The target is macrophage migration inhibitory factor (MIF) from Actinobacillus, and the sequence shown may be a single domain of it.

Target sequence: MPFLFLKTNVAISPEQEVKLKTAFGKAIALVPNKSEAVLMMELQDNARMWLRGSQPPMAFIKLSLFANPQHLGYPELTAMLTQQVAEILPILPENVYIQFDDIQAWGVNGFYLE

The site is made mostly of loops, together with the amino terminus and a hydrophobic patch on strands near the carboxyl terminus. The binder is an antibody Fv.

Starting design: VH: QVQLVQSGAEVKKPGASVKVSCKASGYTFTSFGINWMRQAPGQGLEWMGWINANSGKTTYADKFQGRVTFTLDTSISTAYMELSRLRSDDTAVYYCARMNLDTFPLDYWGQGTLVTVSS VL: DVVMTQSPLSLPVTLGQPASISCRSSQSPRPGGINPYVHWYLQKPGQSPQLLIYLISWRESGVPDRFSGSGSGTDFTLKISRVEAEDVGVYYCMQFLQGRSTFGQGTKLEIK

Predicted structure:
Amino acid sequence: MPFLFLKTNVAISPEQEVKLKTAFGKAIALVPNKSEAVLMMELQDNARMWLRGSQPPMAFIKLSLFANPQHLGYPELTAMLTQQVAEILPILPENVYIQFDDIQAWGVNGFYLE
Amino acid sequence: QVQLVQSGAEVKKPGASVKVSCKASGYTFTSFGINWMRQAPGQGLEWMGWINANSGKTTYADKFQGRVTFTLDTSISTAYMELSRLRSDDTAVYYCARMNLDTFPLDYWGQGTLVTVSS
Amino acid sequence: DVVMTQSPLSLPVTLGQPASISCRSSQSPRPGGINPYVHWYLQKPGQSPQLLIYLISWRESGVPDRFSGSGSGTDFTLKISRVEAEDVGVYYCMQFLQGRSTFGQGTKLEIK
């Protein structure tokens, strides 16, 4: 049940959207027992964002993850997602922030899971 | 590498209880569920229920409610199944299996434990 | 409550020929809905079951691409495009729904 949210101040073309979806879908498998099969993602472009007092091209990624209290794979996922954003979008790696949320409870198909 | 190792075969008399252990290794025990199944000789698989090793919550199949108890010892990455008030039709191979908490398949299975109930 | 009904229960197949096993859930989802938590297992003679397909159509790591899964509504299918000798055993479907799992009766695949 991982959820990935990307917010950026640049525009995402339909071609770039498919590339991001494909890249992130592959990358989520760096977290043990997560796969694209259960990944939901939202991509939001053209946002009003500021970083270090200015408006360079930038991205914020938020991952909501369940049942990984040891944070296995998060360093590798951090490196991979940063690289993928920089390859696909006109965004420098230093302007990418990634947040990991450890979710304590999740609802799936009407089933409550904790 | 993921491994589930169950305790050895047991012979019990009707009315007794049996407790089967399932020791896990090669993964973060508290990130998964443990399901219990049985298979009577020449029969299909029967689901008995599961325990969420993340929360400690148990779910029992209706047929076994009141006779089966699932427990954990997370300090040694071990799950237990105890079946009480045994009868001859409880003779079966009992399996534990790991459940992915995102997709819910049983991706790794123990070797099975034969429990024989006879007078 | 939920029953998973497999068909056929016995499946003799000639080596190299295709095989198809179906599984039907007694629980009807809302019209147009499908429960994605349907999985397939193979129990080879004398062995513990092993996962083949999860979430209807996703192959577990190490499972040959001759195995495929599909589903629509309450009907789920496992296909083997070309049966090999190592495919002998009993195939089970399983559904996870509302915290509970249910196995089908099993389909014994054997070589003619």

Every structure and binding outcome described here is computed, and none is measured. Numbering runs sequentially along each chain and follows no antibody scheme. Binder residues are marked heavy or light.

At the start, heavy Asp102 in CDR-H3 meets target Met1 and Lys34, while heavy Leu101 and Phe104 between them cover target Phe66, Phe111 and Leu113. CDR-H1 lies near target Asn33, Ala67 and Gln70, and CDR-H2 near target Glu114. The light chain reaches target Ala37, Val108, Asn109 and Phe111.

What is the effect of changing heavy Phe32 to Asn, in CDR-H1, where the aromatic ring rests against target Asn33?

Prediction: The effect is positive, and this variant becomes the parent sequence, the design on which further substitutions are made and against which they are judged. Heavy Asn32 forms a hydrogen bond with target Asn33. Heavy Asn100 also settles against that residue, while heavy Ser31 loses its packing with target Ala67. An amide probably suits this polar neighbor better than a ring that offers no conventional hydrogen bond.

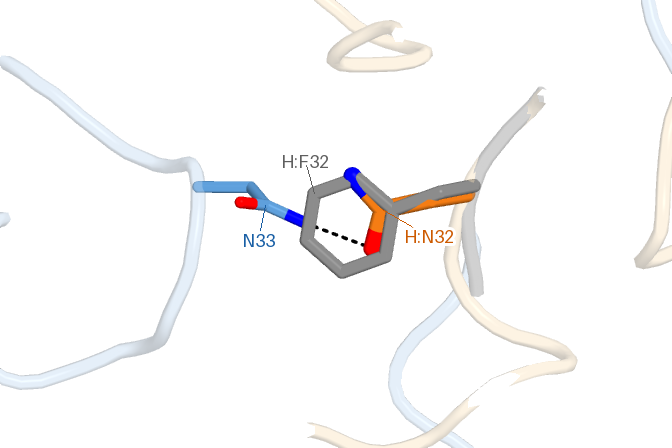
Heavy Phe32 to Asn beside target Asn33, with the old side chain in gray, the new one in orange and the target in blue. In every panel, a dashed line is a polar contact in that particular model; the text counts only contacts that most of the models share.

With heavy Asn32 now hydrogen bonded to target Asn33, what follows from changing heavy Asn32 to Ser?

Prediction: The variant is predicted to bind more weakly, so Asn stays. Serine makes no lasting contact with the target, and heavy Ser31 loses its hydrogen bond to the backbone of target Ala67. Being polar is apparently not enough, as serine is probably too short to span the gap.

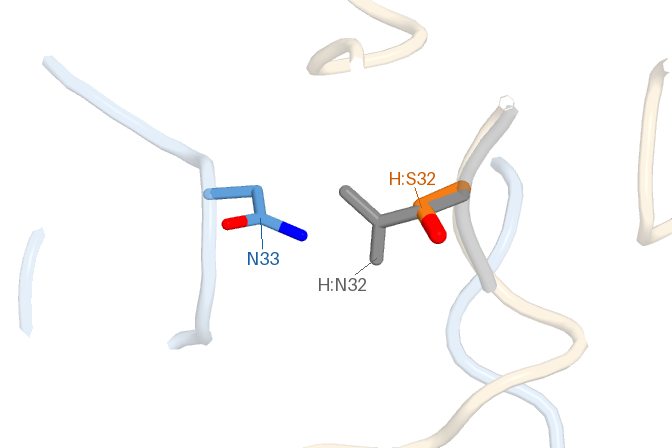
Heavy Asn32 to Ser, shown with target Asn33.

In CDR-L3, light Gln98 makes a hydrogen bond to the backbone of target Asn109. How does light Gln98 to Asn fare?

Prediction: The substitution is predicted to be neutral and is not carried forward. The shorter amide loses the hydrogen bond and only grazes target Gly110 and Phe111. This suggests that the bond contributes little by itself.

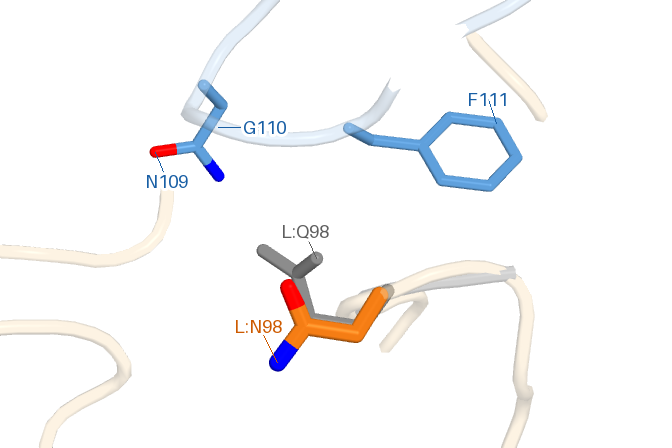
Light Gln98 to Asn, with target Asn109, Gly110 and Phe111.

Heavy Asn52, in CDR-H2, bonds to the backbone of Glu114, the target's last residue. What does heavy Asn52 to Thr do?

Prediction: The change is computed to be unfavorable, and the parent sequence stands. Threonine keeps only a marginal contact with target Glu114. Heavy Ser55 picks up a hydrogen bond to that residue's backbone, and heavy Trp50 comes against target Phe111, but these gains do not appear to compensate. The short, branched side chain probably cannot put its hydroxyl where the amide reaches.

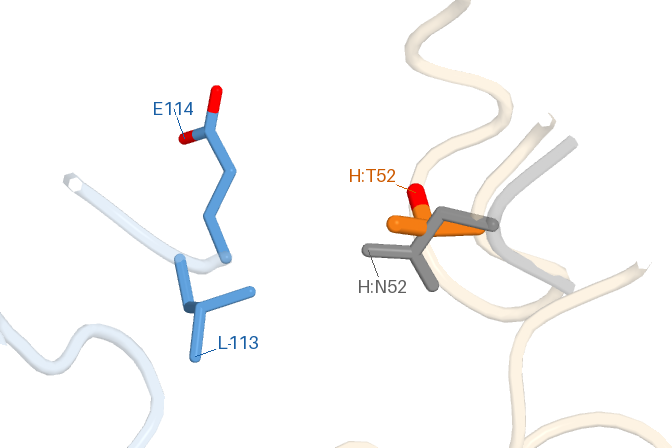
Heavy Asn52 to Thr, near target Leu113 and Glu114.

What about heavy Asn52 to Lys, which replaces the same backbone-bonding amide with a positive charge near target Glu114?

Prediction: The predicted effect is negative, and Asn is retained. Lysine merely brushes target Leu113 and Glu114 and forms no salt bridge, while heavy Ser55 loses its contact with target Glu114. As with threonine, the likely cost is the missing backbone bond from this position. Placing opposite charges near each other does not ensure that they pair.

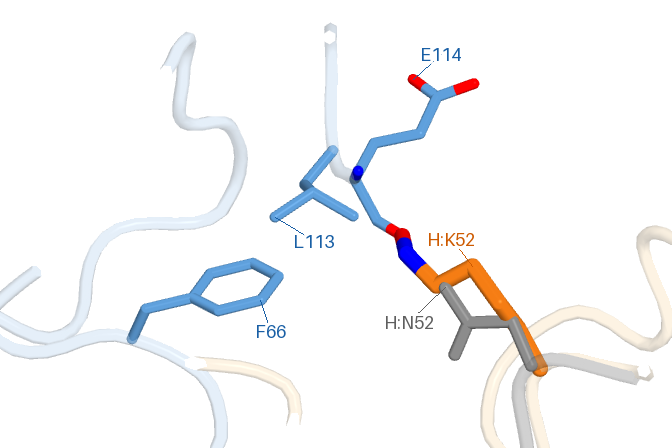
Heavy Asn52 to Lys, with target Phe66, Leu113 and Glu114.

Heavy Arg98, at the base of CDR-H3, has only a glancing contact with target Asn33. What comes of changing heavy Arg98 to Asn?

Prediction: The substitution is predicted to be harmless but brings no gain, so Arg stays. The new side chain has no stable contact with the target. Elsewhere, heavy Ser31 regains its packing with target Ala67, and heavy Thr28 loses its packing with target Gln70. The interface seems to need neither the length nor the charge of this arginine.

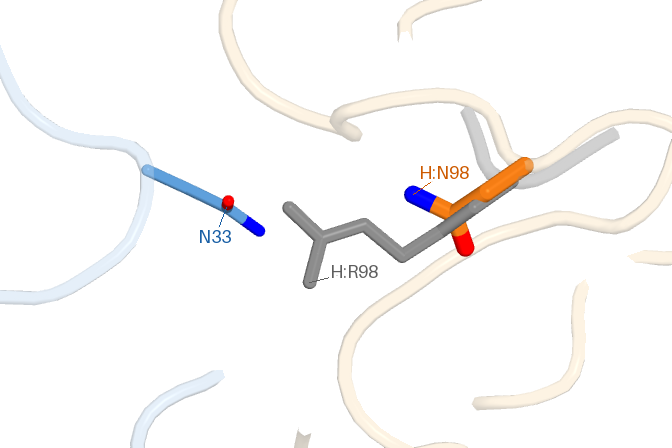
Heavy Arg98 to Asn, shown with target Asn33.

The ring of light Phe96, in CDR-L3, lies against target Phe111. How does the design respond to light Phe96 to Leu?

Prediction: This variant is predicted to bind more weakly and is set aside. Leucine does not stay in touch with the target. Light Leu55 also loses target Ala37, and light Gln98 loses its bond to the backbone of target Asn109, although the heavy chain gains contacts with target Val38, Phe111 and Glu114. The larger, flat ring probably reaches its aromatic partner better and helps seat the light chain.

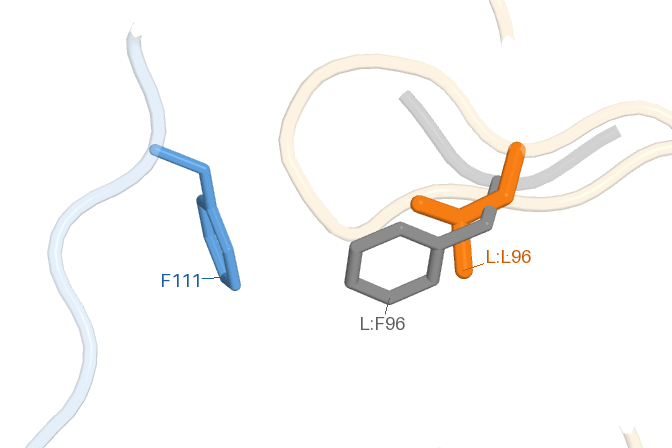
Light Phe96 to Leu, with target Phe111.

Back at the base of CDR-H3, where arginine just skims target Asn33, what is the result of heavy Arg98 to Phe?

Prediction: The substitution is predicted to be deleterious and is dropped. Phenylalanine finds no steady partner on the target, and the other contacts are unchanged, so they do not explain the result. Since Asn is tolerated here, one possibility is that a bulky hydrophobic ring fits poorly within the antibody itself.

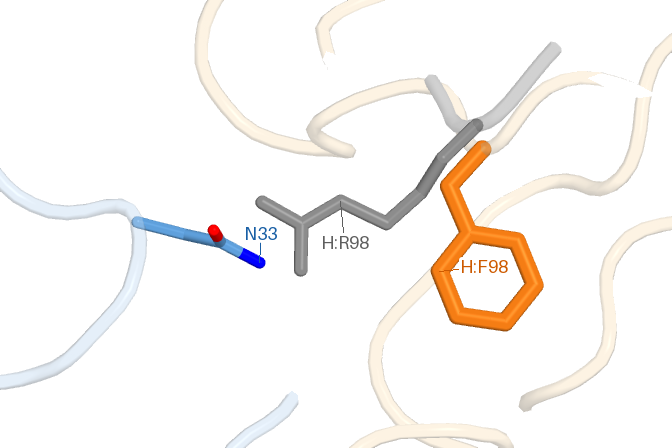
Heavy Arg98 to Phe, shown with target Asn33.

Heavy Asp102 sits against target Met1 and Lys34, with a hydrogen bond to the backbone of the first and a salt bridge to the second. What happens with heavy Asp102 to His?

Prediction: The change is computed to be strongly unfavorable, and Asp remains. Histidine touches target Met1, Lys34 and Val38 and forms hydrogen bonds with target Lys34 and the backbone of target Phe66, while heavy Trp50 gains contact with target Phe111. However, the salt bridge and the bond to target Met1 are gone. A carboxylate probably suits a spot flanked by a lysine and the amino terminus, and the new contacts do not seem to replace its charge.

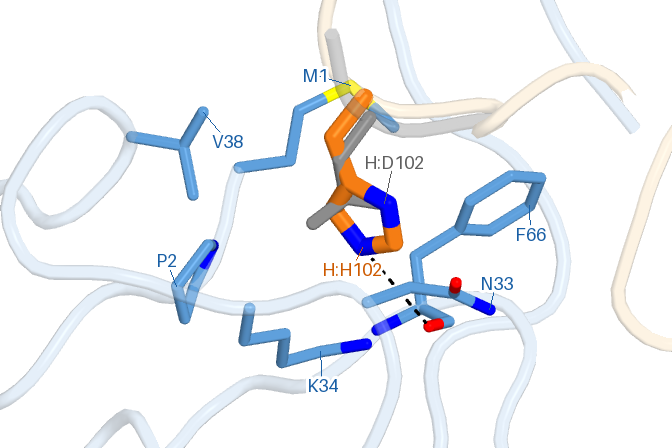
Heavy Asp102 to His, among target Met1, Pro2, Asn33, Lys34, Val38 and Phe66.

In CDR-H2, heavy Asn54 is only just in touch with target Phe66 and Glu114. What does heavy Asn54 to Arg do?

Prediction: The variant is predicted to bind more tightly and becomes the parent sequence. Arginine lies along target Phe66, Ala67, Gln104 and Glu114, and forms hydrogen bonds with both the backbone and the side chain of target Gln104. The likely benefit is reach, with a long side chain delivering hydrogen bond donors to a surface that asparagine misses. Its charge may also suit the nearby glutamate, though no salt bridge appears.

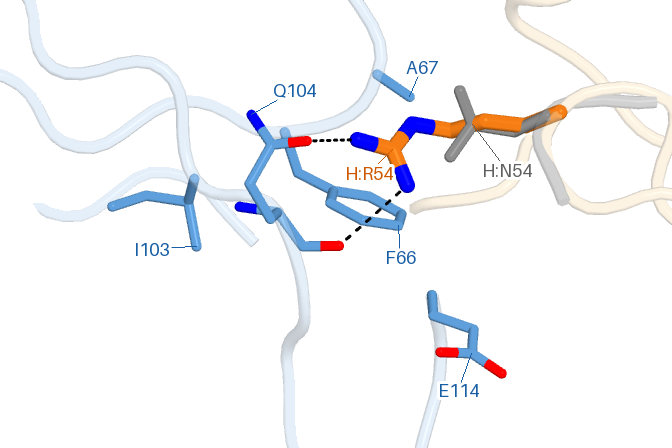
Heavy Asn54 to Arg, with target Phe66, Ala67, Ile103, Gln104 and Glu114.

Heavy Asn100, in CDR-H3, leans on target Asn33 and bonds to its backbone. How does heavy Asn100 to Tyr turn out?

Prediction: The substitution is predicted to be very harmful and is not kept. Tyrosine still contacts target Asn33 but loses the backbone bond. Heavy Asp102 shifts its packing from target Lys34 to Val38, heavy Thr103 loses target Val38, and light Gln98 loses its bond to target Asn109. Heavy Trp50 and light Ile34 gain contacts with target Phe111 and Asn109, respectively. The large ring probably both removes a useful bond and displaces the surrounding loop.

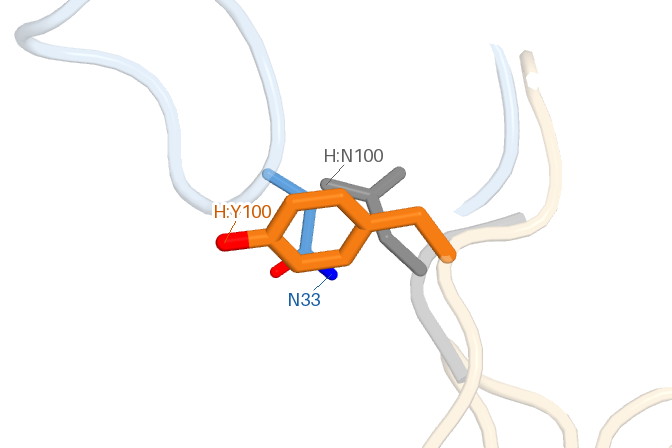
Heavy Asn100 to Tyr, beside target Asn33.

In CDR-H1, heavy Asn32 still shares a hydrogen bond with target Asn33. What is the effect of heavy Asn32 to His?

Prediction: The predicted effect is negative, so the parent sequence keeps Asn. Histidine also bonds to target Asn33, but its surroundings change. Heavy Ser31 trades its backbone bond with target Ala67 for simple contact, heavy Asn100 loses its packing with target Asn33, and light Tyr54 loses a hydrogen bond to target Ser35. Taken with Phe and Ser, this suggests that the position needs a polar group long enough to reach yet small enough to leave its neighbors undisturbed.

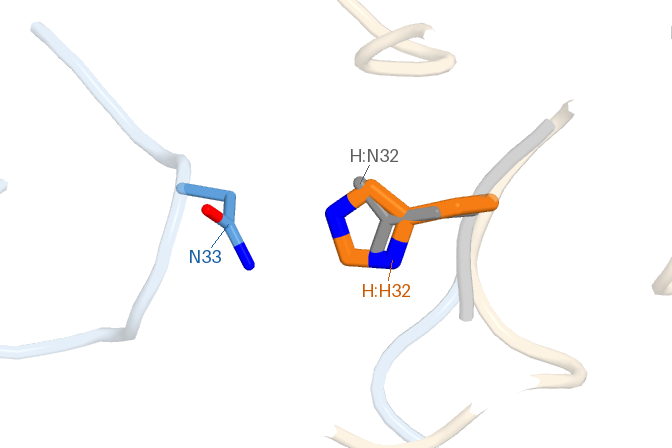
Heavy Asn32 to His, beside target Asn33.

Heavy Arg54 stretches across target Phe66, Ala67 and Glu114 and bonds to target Gln104. What follows from heavy Arg54 to Lys?

Prediction: The exchange is predicted to be neutral, and Arg stays in place. Lysine preserves the contacts with target Phe66, Ala67 and Glu114 and the bond to the backbone of target Gln104, while giving up the other contacts with that glutamine. What the two share, length and a positively charged donor at the tip, seems to matter more than the side-chain bond.

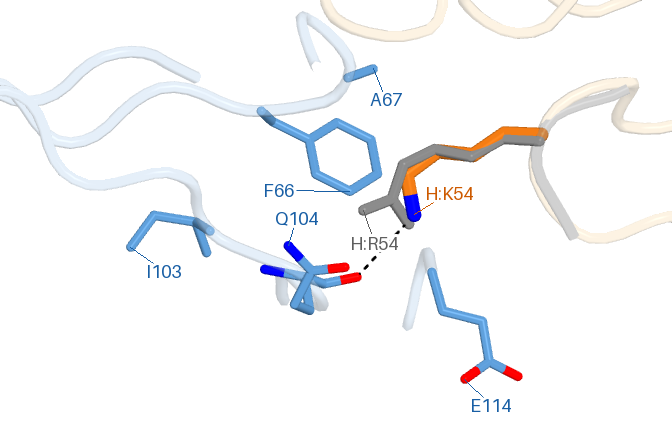
Heavy Arg54 to Lys, with target Phe66, Ala67, Ile103, Gln104 and Glu114.

Heavy Pro105, in CDR-H3, has no persistent contact with the target. What comes of heavy Pro105 to Ser?

Prediction: The substitution is predicted to be beneficial and joins the parent sequence. Serine does not engage the target either. However, heavy Asp102 takes over contact with target Val38 from heavy Thr103, and the framework residue light Tyr54 comes to rest on target Ala37. The effect is presumably indirect, perhaps because releasing the backbone constraint of proline lets the loop and the adjacent light chain settle differently.

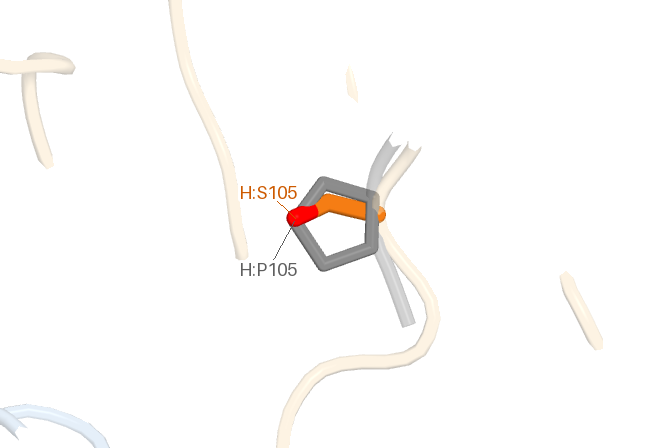
Heavy Pro105 to Ser, with no target residue close enough to be drawn.

Light Arg30, in CDR-L1, makes faint contact with target Asn109. How does light Arg30 to His fare?

Prediction: Computed binding is about the same, and the substitution is not adopted. Histidine has no sustained contact with the target. This peripheral position appears to contribute little with either side chain.

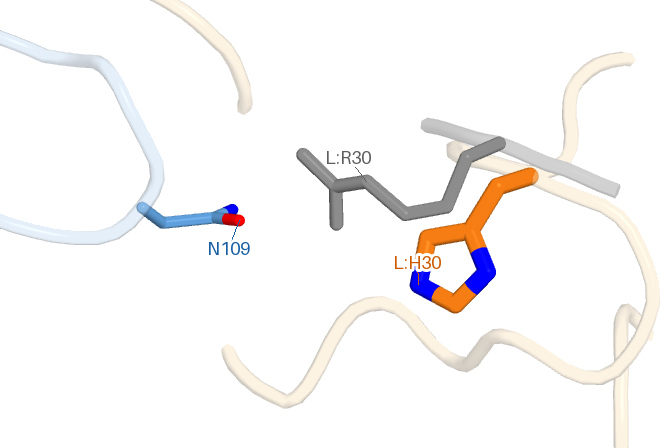
Light Arg30 to His, shown with target Asn109.

The best design overall carries heavy Phe32 to Asn, heavy Asn54 to Arg and heavy Pro105 to Ser. Together they are computed to be highly favorable relative to the start, and the interface is modelled with confidence.

Final design: VH: QVQLVQSGAEVKKPGASVKVSCKASGYTFTSNGINWMRQAPGQGLEWMGWINARSGKTTYADKFQGRVTFTLDTSISTAYMELSRLRSDDTAVYYCARMNLDTFSLDYWGQGTLVTVSS VL: DVVMTQSPLSLPVTLGQPASISCRSSQSPRPGGINPYVHWYLQKPGQSPQLLIYLISWRESGVPDRFSGSGSGTDFTLKISRVEAEDVGVYYCMQFLQGRSTFGQGTKLEIK

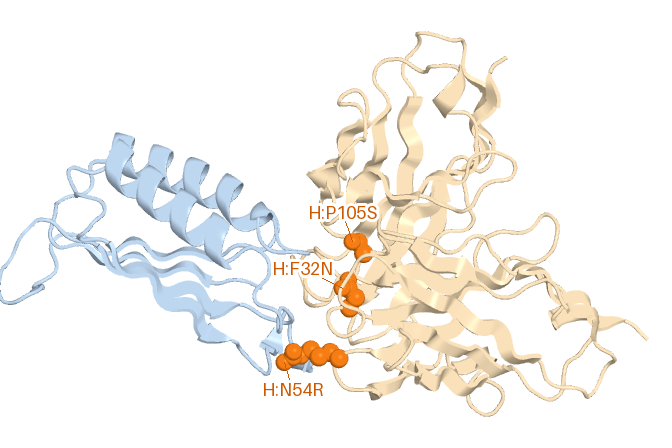
The whole final complex, with the target in pale blue, the binder in pale orange and the side chains that differ from the start as orange spheres.

Against this target, the predictions most clearly favor a carboxylate at heavy 102, facing target Met1 and Lys34, and a compact amide at heavy 100, bonded to the backbone of target Asn33. They also favor Asn at heavy 32 for target Asn33, Asn at heavy 52 for the backbone of target Glu114, and a long, positive Arg or Lys at heavy 54 to reach target Gln104. An aromatic ring is preferred at light 96, against target Phe111, and Ser is preferred over Pro at heavy 105. Heavy Leu101 and Phe104 cover the hydrophobic patch in the models, although no variant tests them.

Light 30, light 98 and heavy 98 each tolerate a smaller polar residue without predicted gain. The predictions argue against replacing the charge at heavy 102, placing rings at heavy 32, 98 or 100, shortening heavy 32 or light 96, and exchanging the amide at heavy 52 for a side chain that misses the target backbone.